The target is a DNA-binding XRE family transcriptional regulator from Oscillospiraceae, possibly a single domain of it.

Target sequence: MRGDRLADLRKDKGLTQQDLANELNISYHTISSYETNRSNPDDEMKIKIARIFDVTLDYLLGLIDEQVSFRRDNPVDLTEEGLIRAISEKHRELGEYMELLREVHKSKE

Starting nanobody, numbered sequentially along the chain: QVQLVESGGGLVQAGDSLTLSCAASGRQFSAYSMGWFRQHPGKEREFVASIDSNDGRTYYADSVKGRFTISRDDVKNMVYLQMNSLKPEDTAVYYCAASLITYGAVSESDFSYWGQGTQVTVSS

The predicted pose of the binder on its target:
């Protein structure tokens, strides 16, 4: 598991190592060892960590670099308002990729 | 650490309504999914309702769906359970619970912090 990603996710959520240790019912030292890659959690612990931070196991393990929500917990609301909201979110996501593409193009100059 | 204190329990008659409250103390209340469980005499605790920390999506046990409503106030650090159309089978000790799991916390094992419980008794 990428311990650096665990540390970043914990800090982004405003949690101390002790906060996370209490939640997982493990010691502070064990959290510190995960975050410094001195030890690795088992699969059940990895799943719980992914649920706490709403990330994929692929992200935690370093297989992908994008933080993708593991949960698809907002099914598309088929009302007009819900569809407009979903379209707006997809449009924002597209804009982020278009900005990345512009940066890649600049680096080729 | 999160500390949880339930209140609002009591004796009511079948068909009555009752609101349970849970006061939460500790860091980062908005980061916690919150839930209500209940324990009938001589039985294990059972899930009643939960509300996600992220988007406030709610989950209910089938036995209470349509009658109970969970809500939260992140400014006051409060969780509520509105209980309508109470039945004698709703008689139990009700526990407030908290978890850092972002979504879909519905199992007892998903929750790490628990209150001491408040008694609800529904007489026929």
């Amino acid at each position: 598991m990428r311990g650096d990603r665990l540390a970043d996710l914990r800090k982004d959520k405003g949690l101390t190592q002790q906060d996370l240790a209490n939640e997982l019912n493990i010691s502070y030292h064990t959290i510190s060892s995960y975050e410094t890659n001195r030890s690795n959690p088992d699969d059940e612990m990895k799943i719980k960590i992914a649920r706490i931070f709403d990330v994929t196991l692929d992200y935690l393990l370093g297989l992908i670099d994008e933080q993708v929500s593991f949960r698809r917990d907002n099914p598309v609301d088929l009302t007009e308002e819900g569809l407009i909201r979903a379209i707006s979110e997809k449009h924002r996501e597209l804009g982020e990729y278009m900005e990345l593409l512009r940066e890649v193009h600049k680096s080729k100059e | 650490q999160v500390q949880l204190v339930e209140s609002g329990g009591g004796l009511v008659q079948a068909g009555d309504s009752l609101t349970l409250s849970c006061a939460a103390s500790g860091r980062q209340f908005s980061a916690y999914s919150m839930g209500w469980f209940r324990q009938h005499p001589g039985k294990e605790r059972e899930f009643v309702a939960s509300i996600d920390s992220n988007d406030g999506r709610t989950y209910y046990a089938d036995s209470v769906k349509g009658r109970f409503t969970i809500s939260r106030d992140d400014v006051k650090n409060m969780v509520y359970l509105q209980m309508n159309s109470l039945k004698p089978e709703d008689t139990a000790v009700y526990y407030c619970a908290a978890s850092l799991i972002t979504y879909g916390a519905v199992s007892e094992s998903d929750f790490s912090y628990w209150g001491q419980g408040t008694q609800v008794t529904v007489s026929s």

All structures and outcomes here are computer predictions of binding, not measurements.

The first candidate carries Ser99Thr in CDR3, and computed binding goes up sharply. Serine and threonine both hydrogen-bond to Glu23, on a target helix, while the binder's Tyr103 gains a hydrogen bond to the backbone of target Phe70. Threonine's extra methyl group may steady the loop while preserving the hydroxyl. This design becomes the incumbent, the best so far, on which further swaps are made.

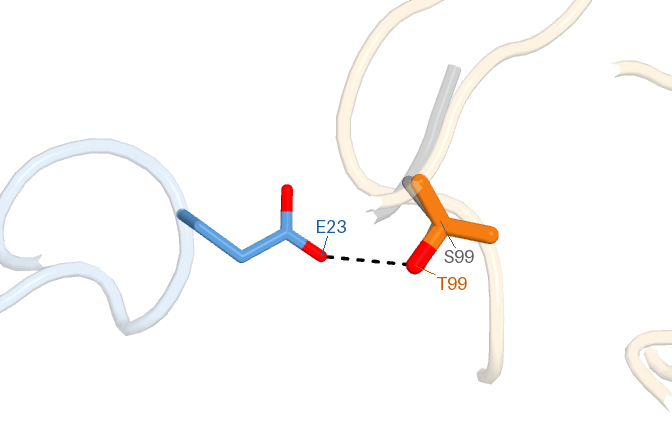
Ser99Thr beside target Glu23, with the old side chain in gray, the new one in orange and the target in blue. Each close-up shows one of several predicted models, with close polar atoms joined by dashes; the description keeps to bonds found in a majority of the models.

Asp52Asn in CDR2, together with Ile101Leu in CDR3, ranks lower than the incumbent. Neither residue at binder position 52 holds a steady contact in this comparison, and leucine rests against target Arg51 just as isoleucine does. The contacts do not explain the loss, and both swaps are dropped.

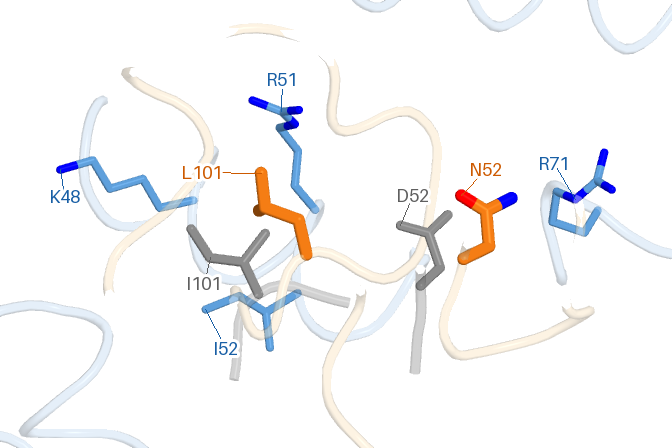
Ile101Leu and Asp52Asn with target Lys48, Arg51, Ile52 and Arg71.

Thr99Tyr is strongly disfavored by the calculation. In place of threonine's hydrogen bond to target Glu23, there is no reliable prediction of how the proteins meet. Tyrosine also has a hydroxyl, but at the far end of a bulky ring, so reach and size probably matter here.

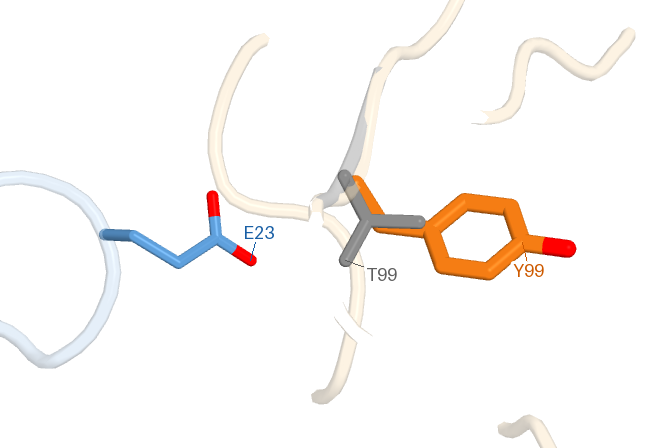
Thr99Tyr, laid onto the earlier design's pose, with target Glu23.

The next candidate combines Tyr103Trp and Ser112Ala in CDR3 and is superior by the score. Tryptophan keeps tyrosine's packing against the target's loop residues Asp54, Phe70, Arg71 and Arg72, and trades the hydrogen bond to the Phe70 backbone for one to Asp54, a natural partner for the indole NH. Alanine gives up serine's hydrogen bonds to target Glu23 and simply lies against it. The binder's Thr102 also loses its hydrogen bond to target Lys13. Both swaps are carried forward, though their separate contributions are unclear.

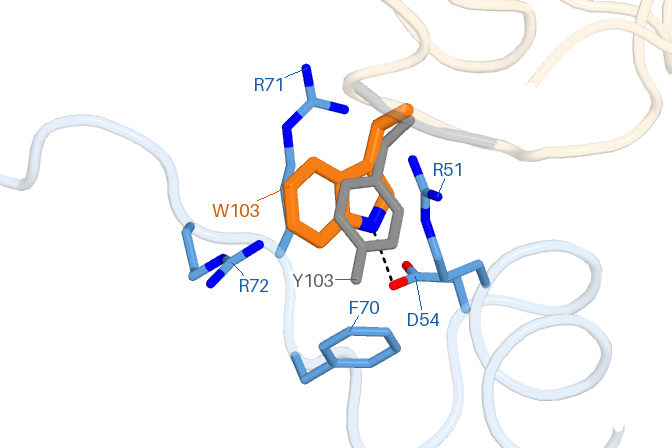
Tyr103Trp among target Arg51, Asp54, Phe70, Arg71 and Arg72.

With Thr99Leu, computed binding goes down steeply, and the complex cannot be modelled with confidence. Leucine is larger than threonine and has no hydroxyl to offer target Glu23, and either difference could be responsible. Thr99 stays.

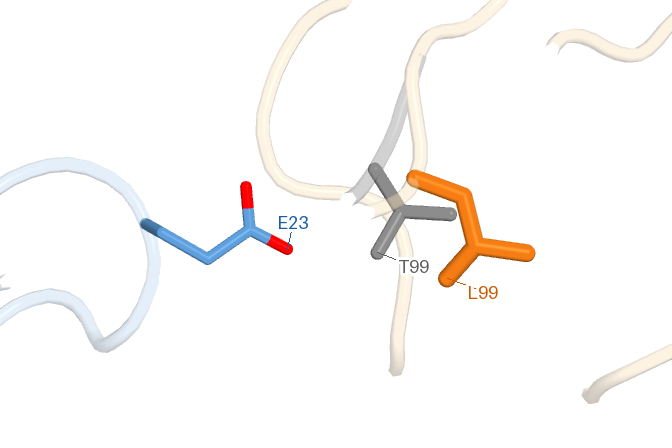
Thr99Leu, laid onto the earlier design's pose, next to target Glu23.

Tyr113Phe, at the end of CDR3, ranks higher. Tyrosine only grazes target Asp19, Asn22 and Glu23, whereas phenylalanine settles against Asn22 and Glu23. Removing the hydroxyl apparently lets the ring sit better on this helix: even polar residues have carbon atoms that a ring can cover. The swap joins the incumbent.

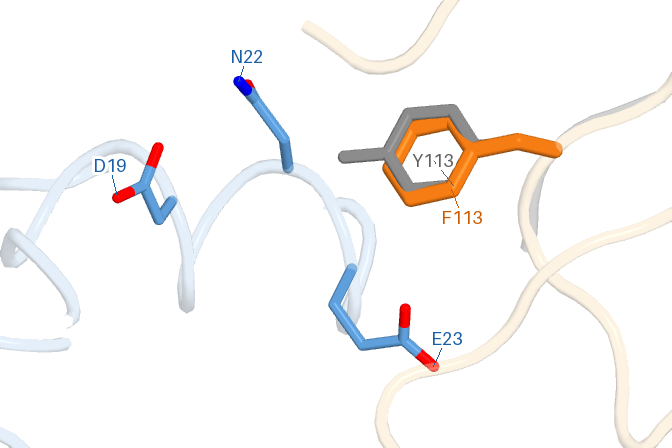
Tyr113Phe with target Asp19, Asn22 and Glu23.

Pairing Thr102Ser with Phe113Tyr leaves computed binding about level. In the incumbent, Thr102 again hydrogen-bonds to target Lys13, as well as to the Ile52 backbone, and packs against Asp54. Serine loses these contacts, keeps a backbone-to-backbone hydrogen bond with target Arg51 and adds another bond to that backbone. Tyr113 returns to a glancing contact, and the binder's Trp103 picks up target Arg72. Since tyrosine was the poorer residue at 113, serine may be offsetting a loss. The incumbent stands.

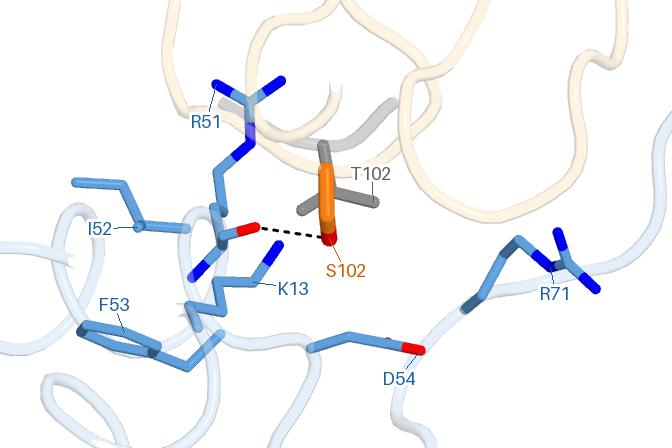
Thr102Ser with target Lys13, Arg51, Ile52, Phe53, Asp54 and Arg71.

Trp103Tyr on its own ranks about the same as the incumbent. The hydrogen bond to target Asp54 disappears, but either ring packs against Asp54, Phe70 and Arg71. That bond therefore seems dispensable, and the earlier paired gain may owe more to Ala112, although the background has since changed. Trp103 is retained.

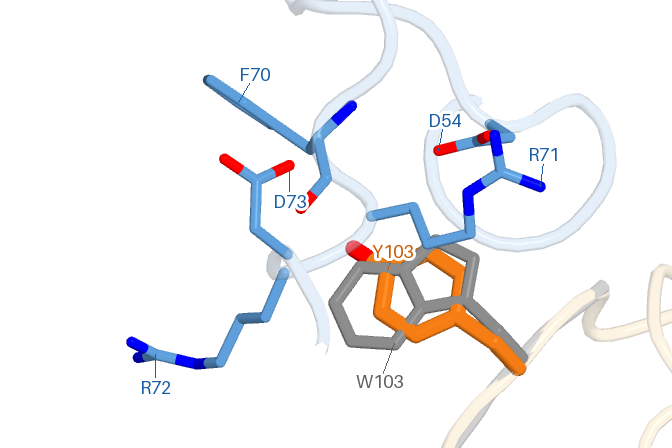
Trp103Tyr with target Asp54, Phe70, Arg71, Arg72 and Asp73.

A candidate with Thr102His and Asp110Arg, both in CDR3, is far inferior by the score, and it yields no dependable binding geometry. Histidine puts a ring where threonine lies close to the target backbone. Arginine replaces the aspartate that forms a salt bridge with target Arg51, potentially setting two positive charges together. Crowding and repulsion are both plausible causes, and neither swap is kept.

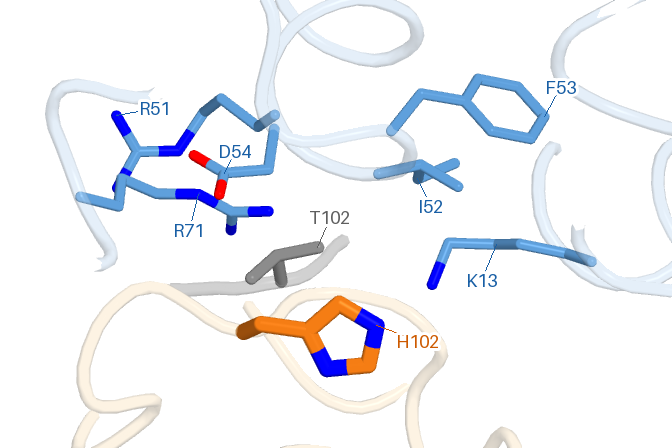
Thr102His with target Lys13, Arg51, Ile52, Phe53, Asp54 and Arg71.

The calculation strongly disfavors Thr99Lys. Lysine might seem a good replacement for threonine's hydrogen bond to the acidic target Glu23, yet the binder's placement becomes uncertain. Tyrosine, leucine and lysine differ in chemistry but are all larger than threonine, which suggests that space at position 99 is tight.

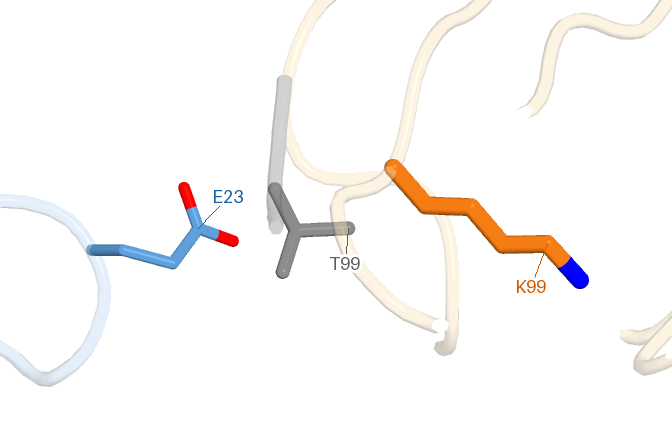
Thr99Lys beside target Glu23.

Ile101Leu with Asp110Tyr ranks much lower. Leucine preserves the packing against target Arg51. Tyrosine exchanges the salt bridge to Arg51 for packing against target Arg51 and Leu78 and a hydrogen bond to the Val76 backbone, while the binder's Trp103 gains contact with target Arg72. New contacts evidently need not improve a design. The lost charge pair is a reasonable suspect, but Leu101 also appeared in an earlier losing pair, so the cause remains open.

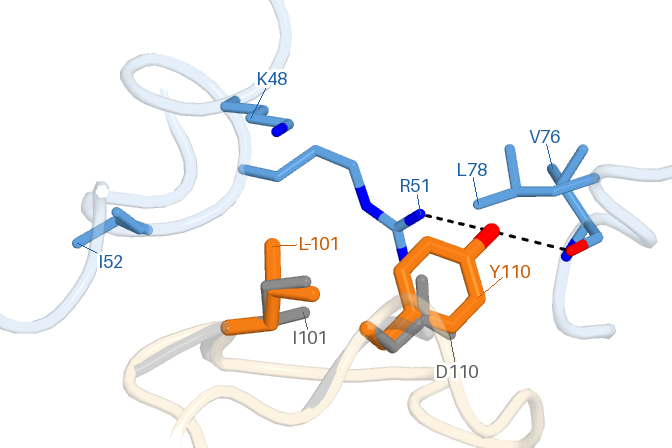
Asp110Tyr and Ile101Leu, with the old binder laid onto the new pose, near target Lys48, Arg51, Ile52, Val76 and Leu78.

For Thr102Ala combined with Ala112Pro, computed binding goes up. Ala102 sheds threonine's contacts with target Lys13, Ile52 and Asp54 but keeps the backbone-to-backbone hydrogen bond with Arg51, so the hydroxyl appears unnecessary. Pro112 lies against target Glu23 as alanine did, and its ring may stiffen the loop. In CDR2, the binder's Arg57 now packs against target Arg71 and hydrogen-bonds to the Asp73 backbone. Neither swap can take sole credit, and both enter the incumbent.

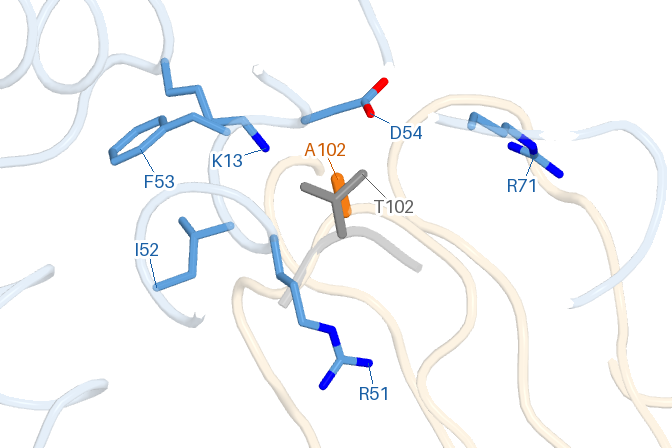
Thr102Ala with target Lys13, Arg51, Ile52, Phe53, Asp54 and Arg71.

Asp52Asn together with Leu100Ile in CDR3 is markedly inferior by the score. The binder's Asp52 has a salt bridge to target Arg71 in this incumbent, and neutral asparagine makes no steady contact. The nearby binder residues Asn54 and Arg57 also let go of Arg71, and Arg57 loses its bond to target Asp73. At position 100, isoleucine keeps leucine's contacts with target Glu23 and Ile52 but touches Leu20 instead of Leu15. Either the weakened CDR2 network or the altered hydrophobic fit could explain the drop.

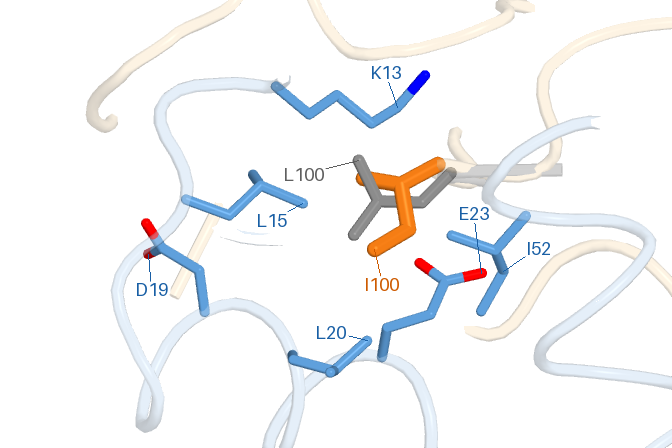
Leu100Ile with target Lys13, Leu15, Asp19, Leu20, Glu23 and Ile52.

The CDR3 swaps Gly104Thr and Phe113Leu send computed binding far down. Glycine only brushes target Arg51, whereas threonine makes a backbone hydrogen bond to it. Leucine, however, loses phenylalanine's packing on target Asn22 and Glu23, and the binder's Asn54 and Arg57 lose their hydrogen bonds to target Arg71 and Asp73. The missing ring may be costly, or the loop may need glycine's flexibility. The incumbent is unchanged.

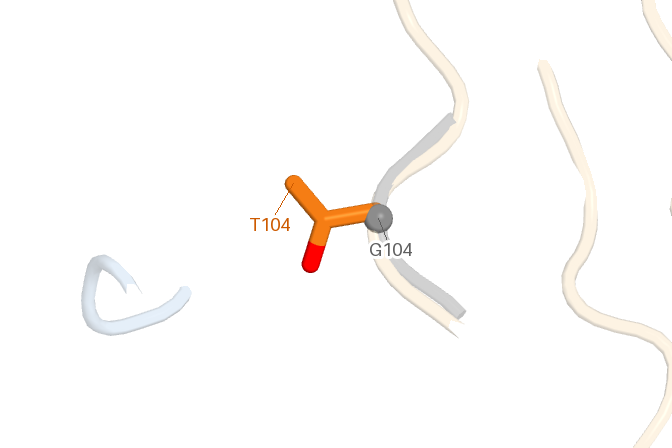
Gly104Thr, with the old binder laid onto the new pose and no target residue close enough to be drawn.

Leu100Pro ranks far lower, with no trustworthy arrangement of the complex. Leucine packs against target Leu15, Glu23 and Ile52, and its backbone hydrogen-bonds to Glu23. Proline has a shorter reach and no backbone NH to donate, so it probably undermines both roles. A residue accommodated at 112 need not suit another part of the same loop.

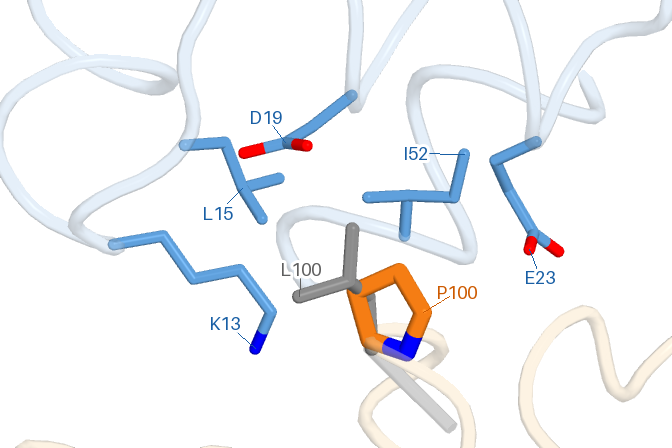
Leu100Pro with target Lys13, Leu15, Asp19, Glu23 and Ile52.

Trp103Tyr plus Phe113Tyr is disfavored by the calculation. Tyr103 retains its packing but lacks the hydrogen bond to target Asp54. Tyr113 keeps contact with target Asn22 and Glu23 and even adds a hydrogen bond to the Glu23 backbone. Meanwhile the binder's Asn54 and Arg57 lose their contacts with target Arg71 and Asp73. The earlier single swaps point toward position 113 as the likelier cause, though they were made in other backgrounds.

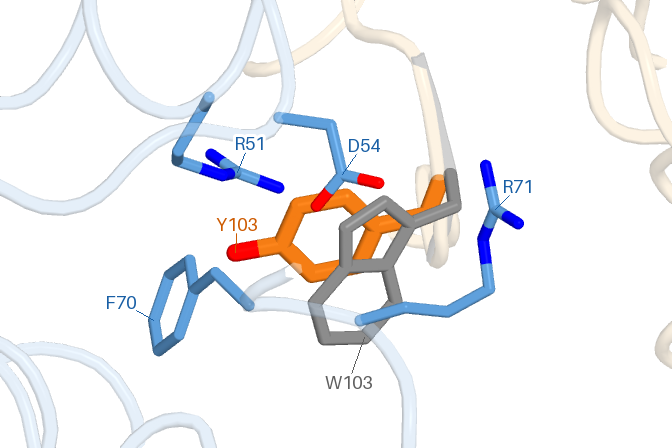
Trp103Tyr, with the old binder laid onto the new pose, among target Arg51, Asp54, Phe70 and Arg71.

With Leu100Phe, computed binding goes down. Phenylalanine keeps leucine's contacts, including the backbone hydrogen bond to target Glu23, and also reaches Asp19, while the binder's Arg57 loses its bond to the target Asp73 backbone. The larger ring may shift the binder slightly, which suggests that shape matters here as well as hydrophobicity. Leu100 remains.

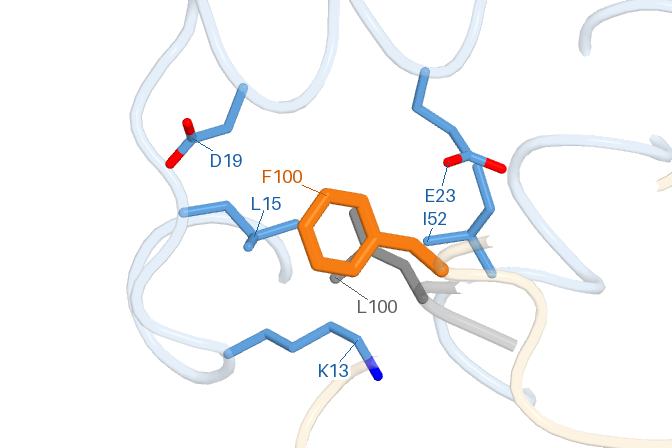
Leu100Phe with target Lys13, Leu15, Asp19, Glu23 and Ile52.

The best design overall is the incumbent carrying Ser99Thr, Thr102Ala, Tyr103Trp, Ser112Pro (by way of alanine) and Tyr113Phe. It ranks far above the starting nanobody, and its interface is predicted with confidence.

Final sequence: QVQLVESGGGLVQAGDSLTLSCAASGRQFSAYSMGWFRQHPGKEREFVASIDSNDGRTYYADSVKGRFTISRDDVKNMVYLQMNSLKPEDTAVYYCAATLIAWGAVSESDFPFWGQGTQVTVSS

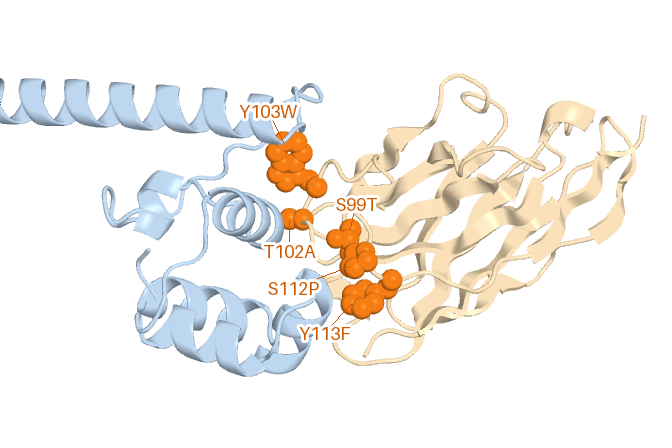
The whole final complex, with the target in pale blue, the binder in pale orange and the side chains that differ from the start as orange spheres.

Against this target, the predictions favor a closely fitted CDR3. Around target Glu23, they favor a small hydroxyl-bearing residue at binder position 99, with threonine the best tried, and a leucine at 100 that also reaches target Leu15 and Ile52. Phenylalanine is preferred at 113, against target Asn22 and Glu23. Compact nonpolar residues suit 112, although they appear only in paired swaps.

Around target Arg51, the favored design has isoleucine at 101, a small residue at 102 that keeps the backbone hydrogen bond, glycine at 104 and aspartate at 110, though none of these is tested alone. Position 103 takes an aromatic ring against target Asp54, Phe70 and Arg71, with little to choose between tryptophan and tyrosine. In CDR2, Asp52, Asn54, Asp55 and Arg57 gather around target Arg71. In CDR1, the untested Arg27 and Gln28 meet target Gly14, and Arg27 pairs with Asp19.

The predictions argue most clearly against larger side chains at 99 and against proline or phenylalanine at 100. They also caution against removing the acids that face the target's arginines, and against adding a hydrogen bond without checking what the rest of the interface loses.